The target was the Vibrio UPF0319 protein VA7868_03227.

Target sequence: MNILRATSFIGLMVLSASSLAQVNISVPGDVEILVANAIKPHLTGGVFDNEKTLSLADGQQQIVFRYKPYFAQGKDNIGVESDAIVASFTAADKDLSFKLPKYRHAKDAQKYIKNLQWSLVDKQNNQVKLKEDKLLKEGMQIGRNYLTEIAVYNQSQAPAAVAAYAPQNPQVQSYQPVRTTQPGKPAPKGATTPETMLHYWYEQADEAAKARFKKFINQQ

Starting minibinder sequence: MTKEEIQELKQSYFTLAAEYQKRVDENGDEVYKDPAFEAFYQMLQSMAAFLPKAHKELEEKEAQQ

The two are predicted to dock like this:
């Protein structure tokens, strides 16, 4: 994939000219990259490629991924998925790939995938030194916001945390709607930080969420 | 950079990242065909690469005091 070449768009942002020295991670089809360096990643590659590429600038890296191998069970496919794994490492001008266990049957994956043994390796099969952790969420897994989770994680002392990616208000950044012509009017005068957050969340929520929230408030 | 300047840059980064995320969620991978959006993504990658460097430099300055 070409870096943006349109001078009319990117004249103000030609910082990426130095990104020719970059980190390229080959991502197999059974790996989902959920977050890369505090944003949702863009993977490149053709639809027929076995693996796609995640390209990152040189330096400090933090990725969140999930391993999701599939197994044939008669006419159906059964997916078995790991926890969301956080990894932080430093890399520059390297091509990396995942080393992941290959389970023979779904039963084996179900038994072992919660303690996944994996690594990132370079072209010479040398392991990248990294810090690893998990993003664990109790309860409902549908609708998880990994950007919010990693933002809160990075405010902690956890092993794979990257303090540079710890925002002051992680809840606000995870809820940010499209910032079009809205002038930020919800900021009420004299409001405390919690009250300001309530106004932003409510005004940004869709009508179904607003209805559920009103119901919750009225049950107090 | 000062601590305050780093905090302002981080706030800007996360504000922009949230808008980026919403556009991706709403439009899927088709959004990357727009060169303006690709430029937005590249700007975020550049900011992401800069933030750890700035943070480390501040830590080194404070350790020398």

All structures and binding effects described here were predicted, and none was measured.

In the first round, the binder's V24->I variant declined in predicted affinity. Either side chain at this loop position rested against target K40, but the binder shifted, and its Y41 traded a hydrogen bond to the target backbone at H42 for one at S55. The extra methyl group may have disturbed the fit. The starting sequence remained the working design.

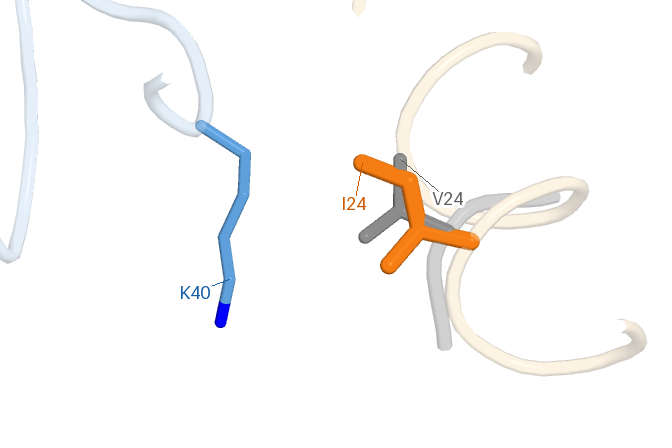
V24->I beside target K40, with the old side chain in gray, the new one in orange and target residues in blue. Here and below, any dashes link polar atoms that lie close in one sampled model; the description keeps to bonds found in a majority of the models.

Against the working design, F14->Q, Q21->L, P35->F and Q42->F were predicted to make a far poorer binder. The variant could not be placed reliably on the target. In helix 1, F14 had lain against target A38, Y165, P167 and Q173, so removing its ring was a plausible cause, although the four edits could not be separated.

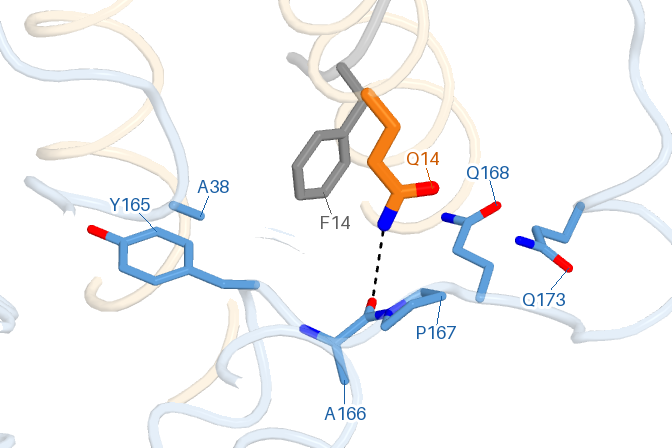
F14->Q among target A38, Y165, P167 and Q173.

The variant carrying E19->R, Y41->E, Q45->W and P52->H showed a large loss in computed affinity. No dependable binding mode emerged here either. In helix 2, Y41, Q45 and P52 had all engaged the target, including H42, S55 and Y165 respectively, and changing them together probably disrupted much of that face.

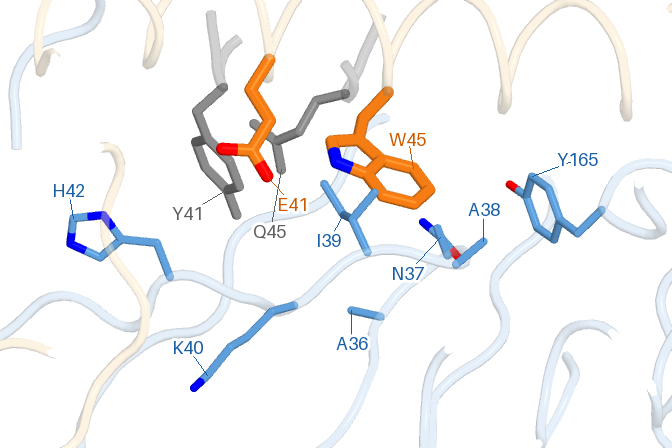
Y41->E and Q45->W laid onto the earlier pose, near target N37, I39 and H42.

With Y32->F, the modelled interaction was essentially undisturbed. Both rings at this loop position met target H42, suggesting that the tyrosine hydroxyl contributed little. The edit was not kept.

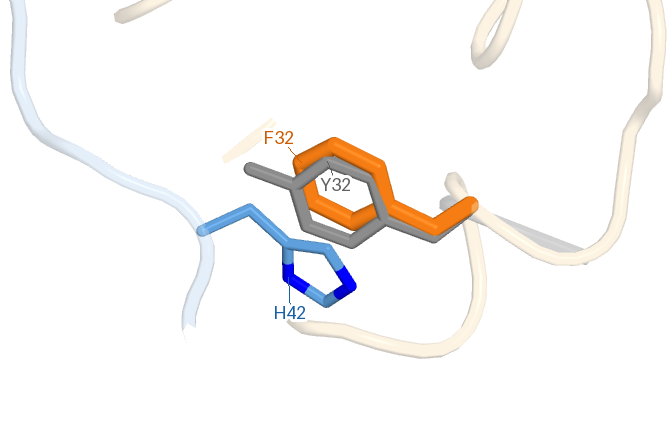
Y32->F next to target H42.

The predicted effect of A18->E on binding was about neutral. The helix 1 alanine had grazed target Q173, and glutamate added only glancing contact with S174, Y175 and P177 in the same stretch. Alanine stayed.

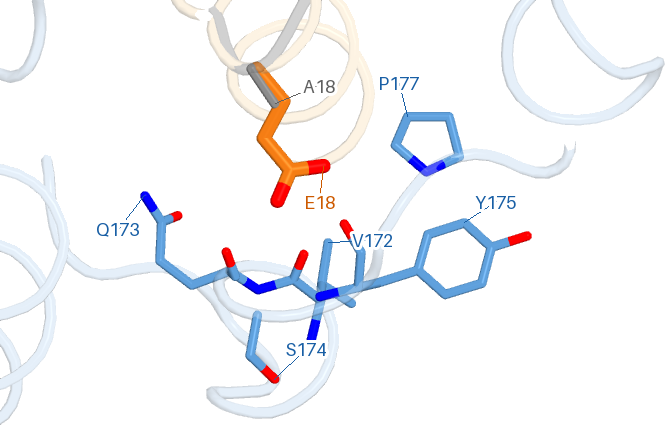
A18->E alongside target Q173, S174, Y175 and P177.

For the Y41->N variant, predicted affinity declined. Tyrosine had covered target I39 and H42 and hydrogen-bonded to the H42 backbone, whereas asparagine scarcely reached H42. Binder Y20 and Q45 also lost hydrogen bonds to the target backbone. A short amide apparently could not replace the broad surface of a ring.

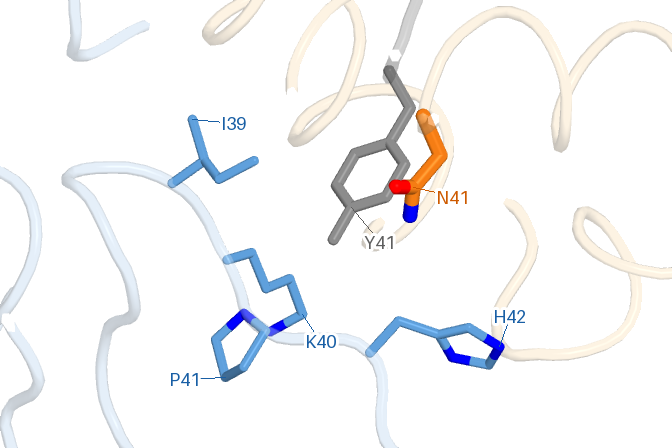
Y41->N facing target I39 through H42.

Together, A18->Q, Y32->E and H55->Q were predicted to leave the binder much weaker. H55 in helix 2 had rested on target A163 and A164, while glutamine only skimmed A164. Binder E32 still met target H42, and binder Q18 brushed target Q176. Losing either ring could have mattered, but neither loss was tested alone.

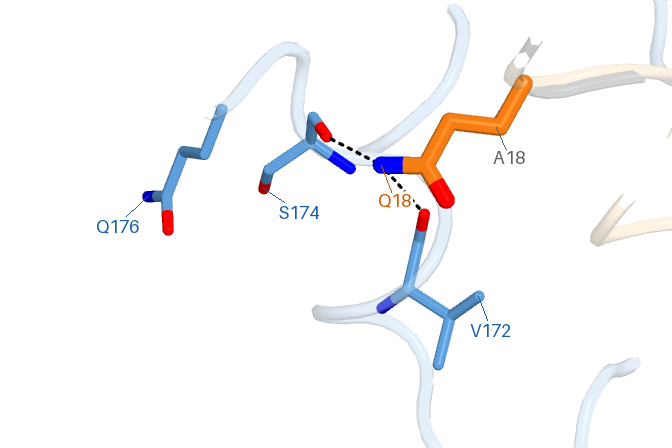
A18->Q near target V172, S174 and Q176.

The combination of E19->V, Q21->N, D29->E and A49->R gave a gain in computed affinity. Binder N21 kept glutamine's packing against target K40 and L147 and added hydrogen bonding with K40. In the binder's loop, E29 formed a salt bridge to target K52, perhaps because glutamate reaches farther than aspartate. R49 replaced a marginal contact with packing on target A57, a salt bridge to D58 and a hydrogen bond to the A21 backbone. Binder V19 had no steady partner, while the unedited G28 gained a main-chain hydrogen bond with target L43. All four edits entered the working design, though their individual contributions were unknown.

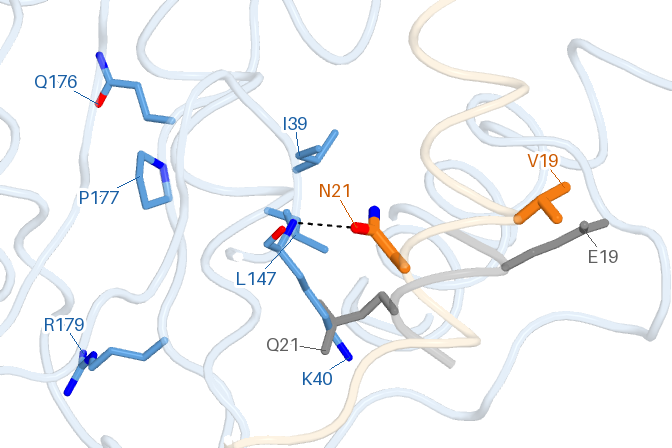
Q21->N and E19->V with target I39, K40, L147 and P177.

Owing to P52->H, the predicted interaction was undermined. Proline had fitted against target Q60, A164 and Y165, but histidine retained only Q60, and binder R49 lost its salt bridge to target D58. The imidazole was probably too bulky for this site.

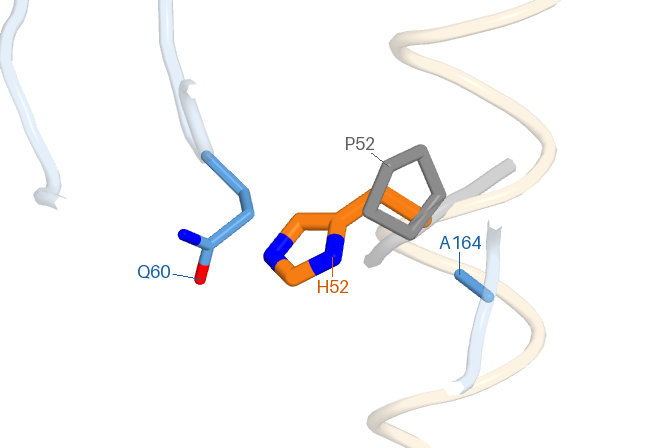
P52->H beside target Q60 and A164.

The effect of Y20->Q, K22->R and L51->V was a large reduction in predicted binding. In helix 1, Y20 had packed against target I39 and K40 and bonded to the K40 backbone, whereas glutamine merely grazed target W201. Binder R22 acquired contact with target Q176 and P177, and position 51 remained peripheral. Since binder Y13 also left target I39, a weakened hold on that loop was a likely explanation.

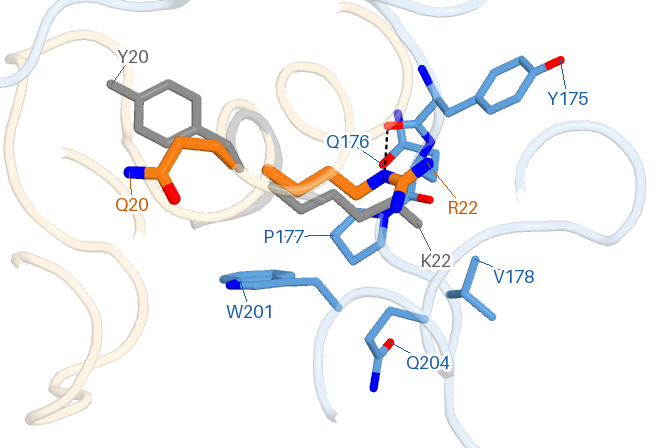
K22->R and Y20->Q near target Q176, P177 and W201.

For the variant with T15->I, F37->S, R49->K and H55->D, computed affinity fell sharply. Serine gave up the phenylalanine's contact with target H42, and lysine touched target D58 without arginine's salt bridge. Binder D55 bonded to the target A164 backbone but lost A163, while binder I15 made no steady contact. Several losses along helix 2 may have added up.

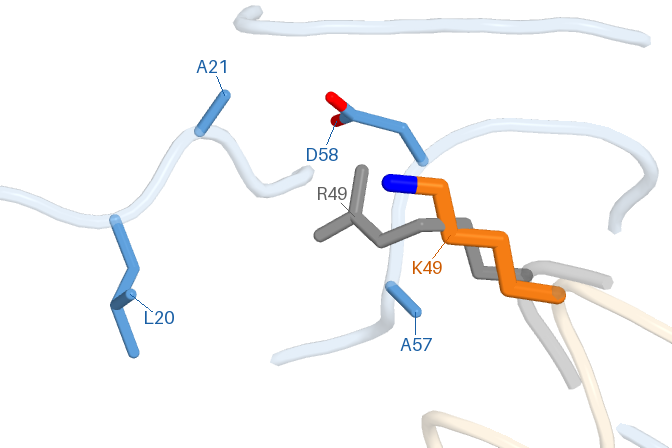
R49->K with target A21, A57 and D58.

Against the working design, Y20->H was predicted to make a better binder, and it was carried forward. Histidine preserved the contact with target I39 and the hydrogen bond to the K40 backbone, although it no longer packed against K40. Binder A17 now met target I39, while binder N21 and V24 lost hydrogen bonds to target K40. The smaller ring may have let helix 1 settle more favorably while retaining a grip that glutamine had not provided.

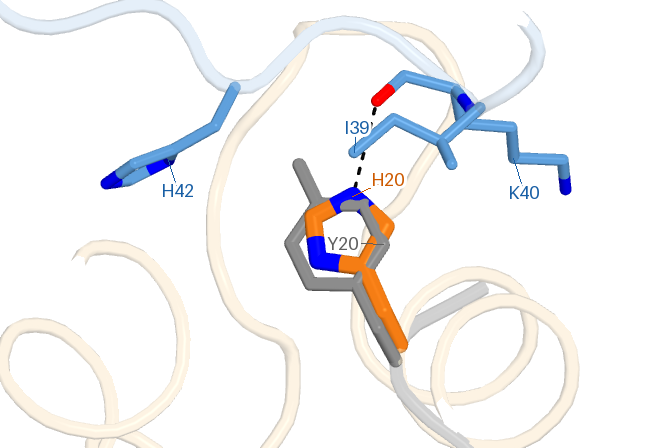
Y20->H beside target I39, K40 and H42.

The R23->L variant showed a loss in modelled affinity. Neither residue touched the target steadily, so local contacts did not explain the result. The pose did move, however, and binder H20 lost its hold on target I39 and K40, which suggested an indirect effect.

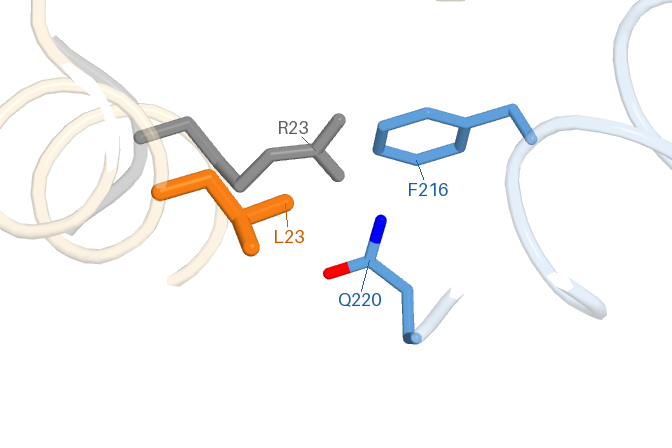
R23->L with target F216 and Q220.

Through K10->R, A36->D and P52->T, the predicted interaction was reinforced, and all three joined the working design. The compact threonine preserved proline's contacts with target Q60, A164 and Y165. Arginine in helix 1 bonded to the target backbone at A164, where lysine had used A163 and A166, and binder D36 had no steady partner. Binder E38, Q45 and L51 gained packing against target H42, L56 and Y165 respectively, which may have outweighed the loss of the salt bridge from binder R49.

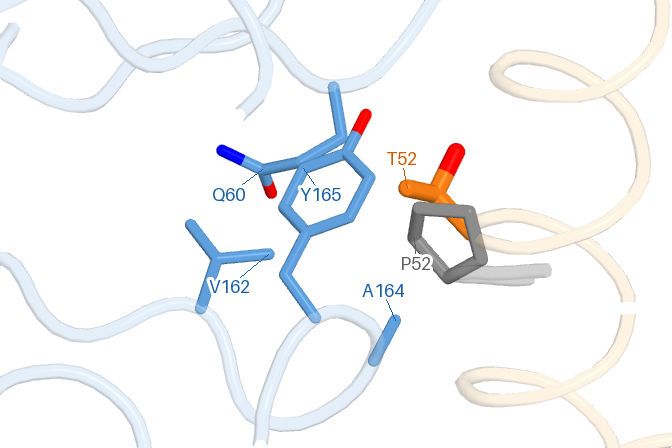
P52->T among target Q60, A164 and Y165.

The computed effect of E5->D was roughly neutral, and it was not adopted. Unlike the glutamate, aspartate formed a salt bridge with target K215 and a hydrogen bond with Q219. Why these brought no gain was unclear, although exposed polar contacts often do little more than replace interactions with water.

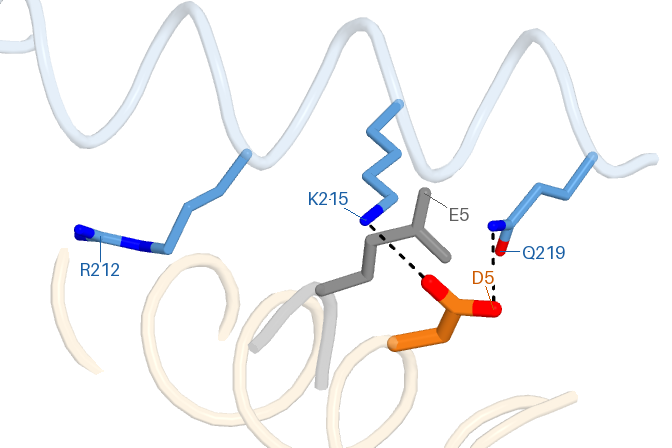
E5->D near target R212, K215 and Q219.

For the variant combining V19->T, D34->K, F40->L and Y41->A, predicted affinity dropped steeply. No reliable placement was found. In the working design, V19 had come to rest on target M197, and Y41 engaged target H42 and the S55 backbone, while the other two positions lacked steady contacts. Removal of the ring at position 41 was a likely contributor, given the earlier asparagine result.

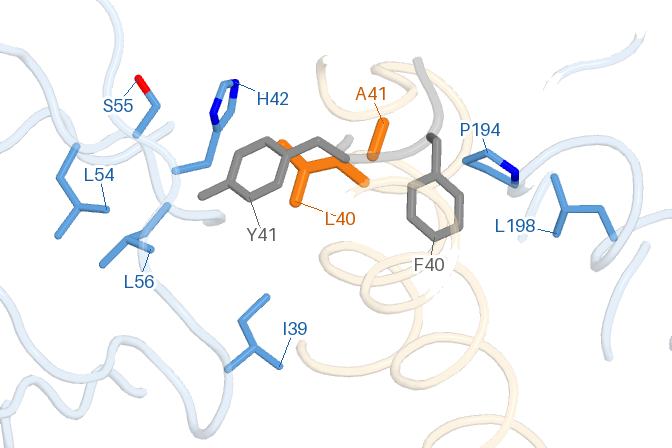
Y41->A and F40->L laid onto the earlier pose, near target I39, H42 and S55.

Y41->H, S46->D and R49->K were predicted to leave binding about unchanged, and were not retained. Histidine still lay against target H42, though without tyrosine's bond to S55, consistent with the ring being the important feature. Lysine kept arginine's contact with target A57, and position 46 exchanged a faint contact with target F216 for another with A57.

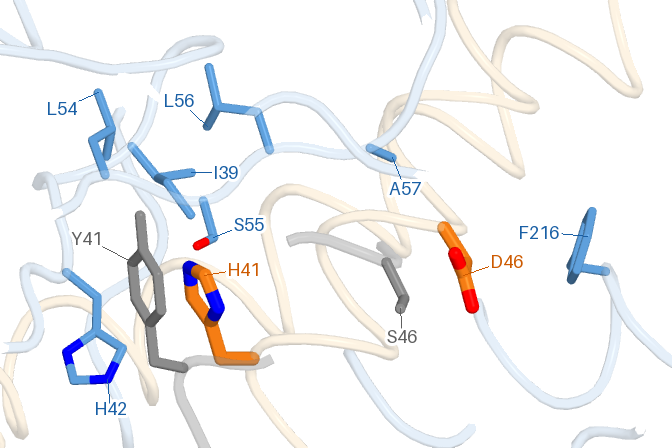
Y41->H and S46->D with target H42, S55, A57 and F216.

The variant with R10->V, Q42->S and S46->L showed a large loss in predicted affinity. Its position on the target was uncertain. Valine's side chain could not replace arginine's hydrogen bond to the target A164 backbone, and the other two positions had made little or no contact. Position 10 was therefore a reasonable suspect, although it was not isolated.

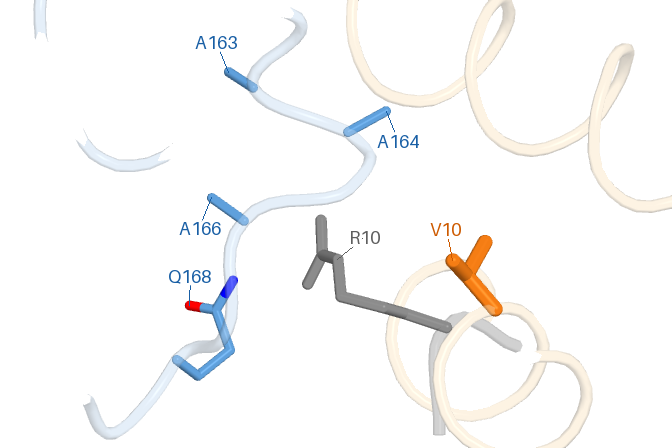
R10->V laid onto the earlier pose, near target A163, A164 and A166.

The best design overall carried K10->R, E19->V, Y20->H, Q21->N, D29->E, A36->D, A49->R and P52->T. It was predicted to bind far better than the starting design, through a confidently modelled interface.

Final sequence: MTKEEIQELRQSYFTLAAVHNKRVDENGEEVYKDPDFEAFYQMLQSMARFLTKAHKELEEKEAQQ

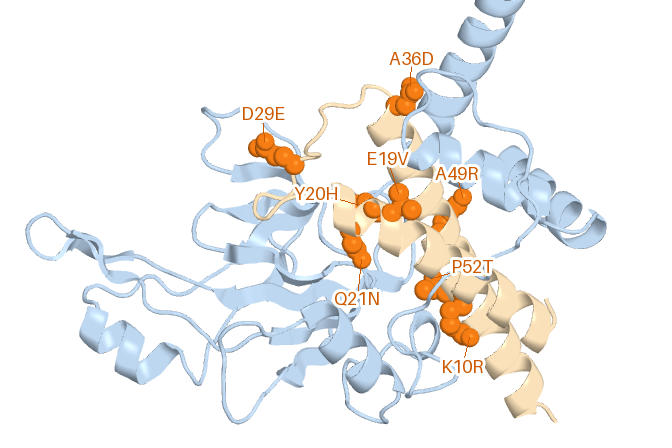
The final complex, with the target in pale blue, the binder in pale orange and side chains that differ from the start as orange spheres.

Overall, the predictions favored a binder that held the target's N37–L43 loop through both packing and backbone hydrogen bonds. Binder Y13, A17, H20 and L44 surrounded target I39, binder F37, E38 and Y41 met target H42, and binder Y13, H20, N21 and G28 bonded to the loop's main chain. Single edits supported histidine over tyrosine at position 20 and tyrosine over asparagine at 41, where histidine also appeared tolerable. Asparagine at 21 and glutamate at 29, which reached target K52, were favored as part of a group.

Around target A163–Y165, the favored designs had a long basic residue at binder position 10, rings at 14 and 55, and a compact proline or threonine at 52, although only 52 was probed alone. The predictions argued against isoleucine at 24, leucine at 23 and histidine at 52, and most strongly against combinations that replaced the rings at 14, 20, 37, 41 or 55 with non-aromatic side chains.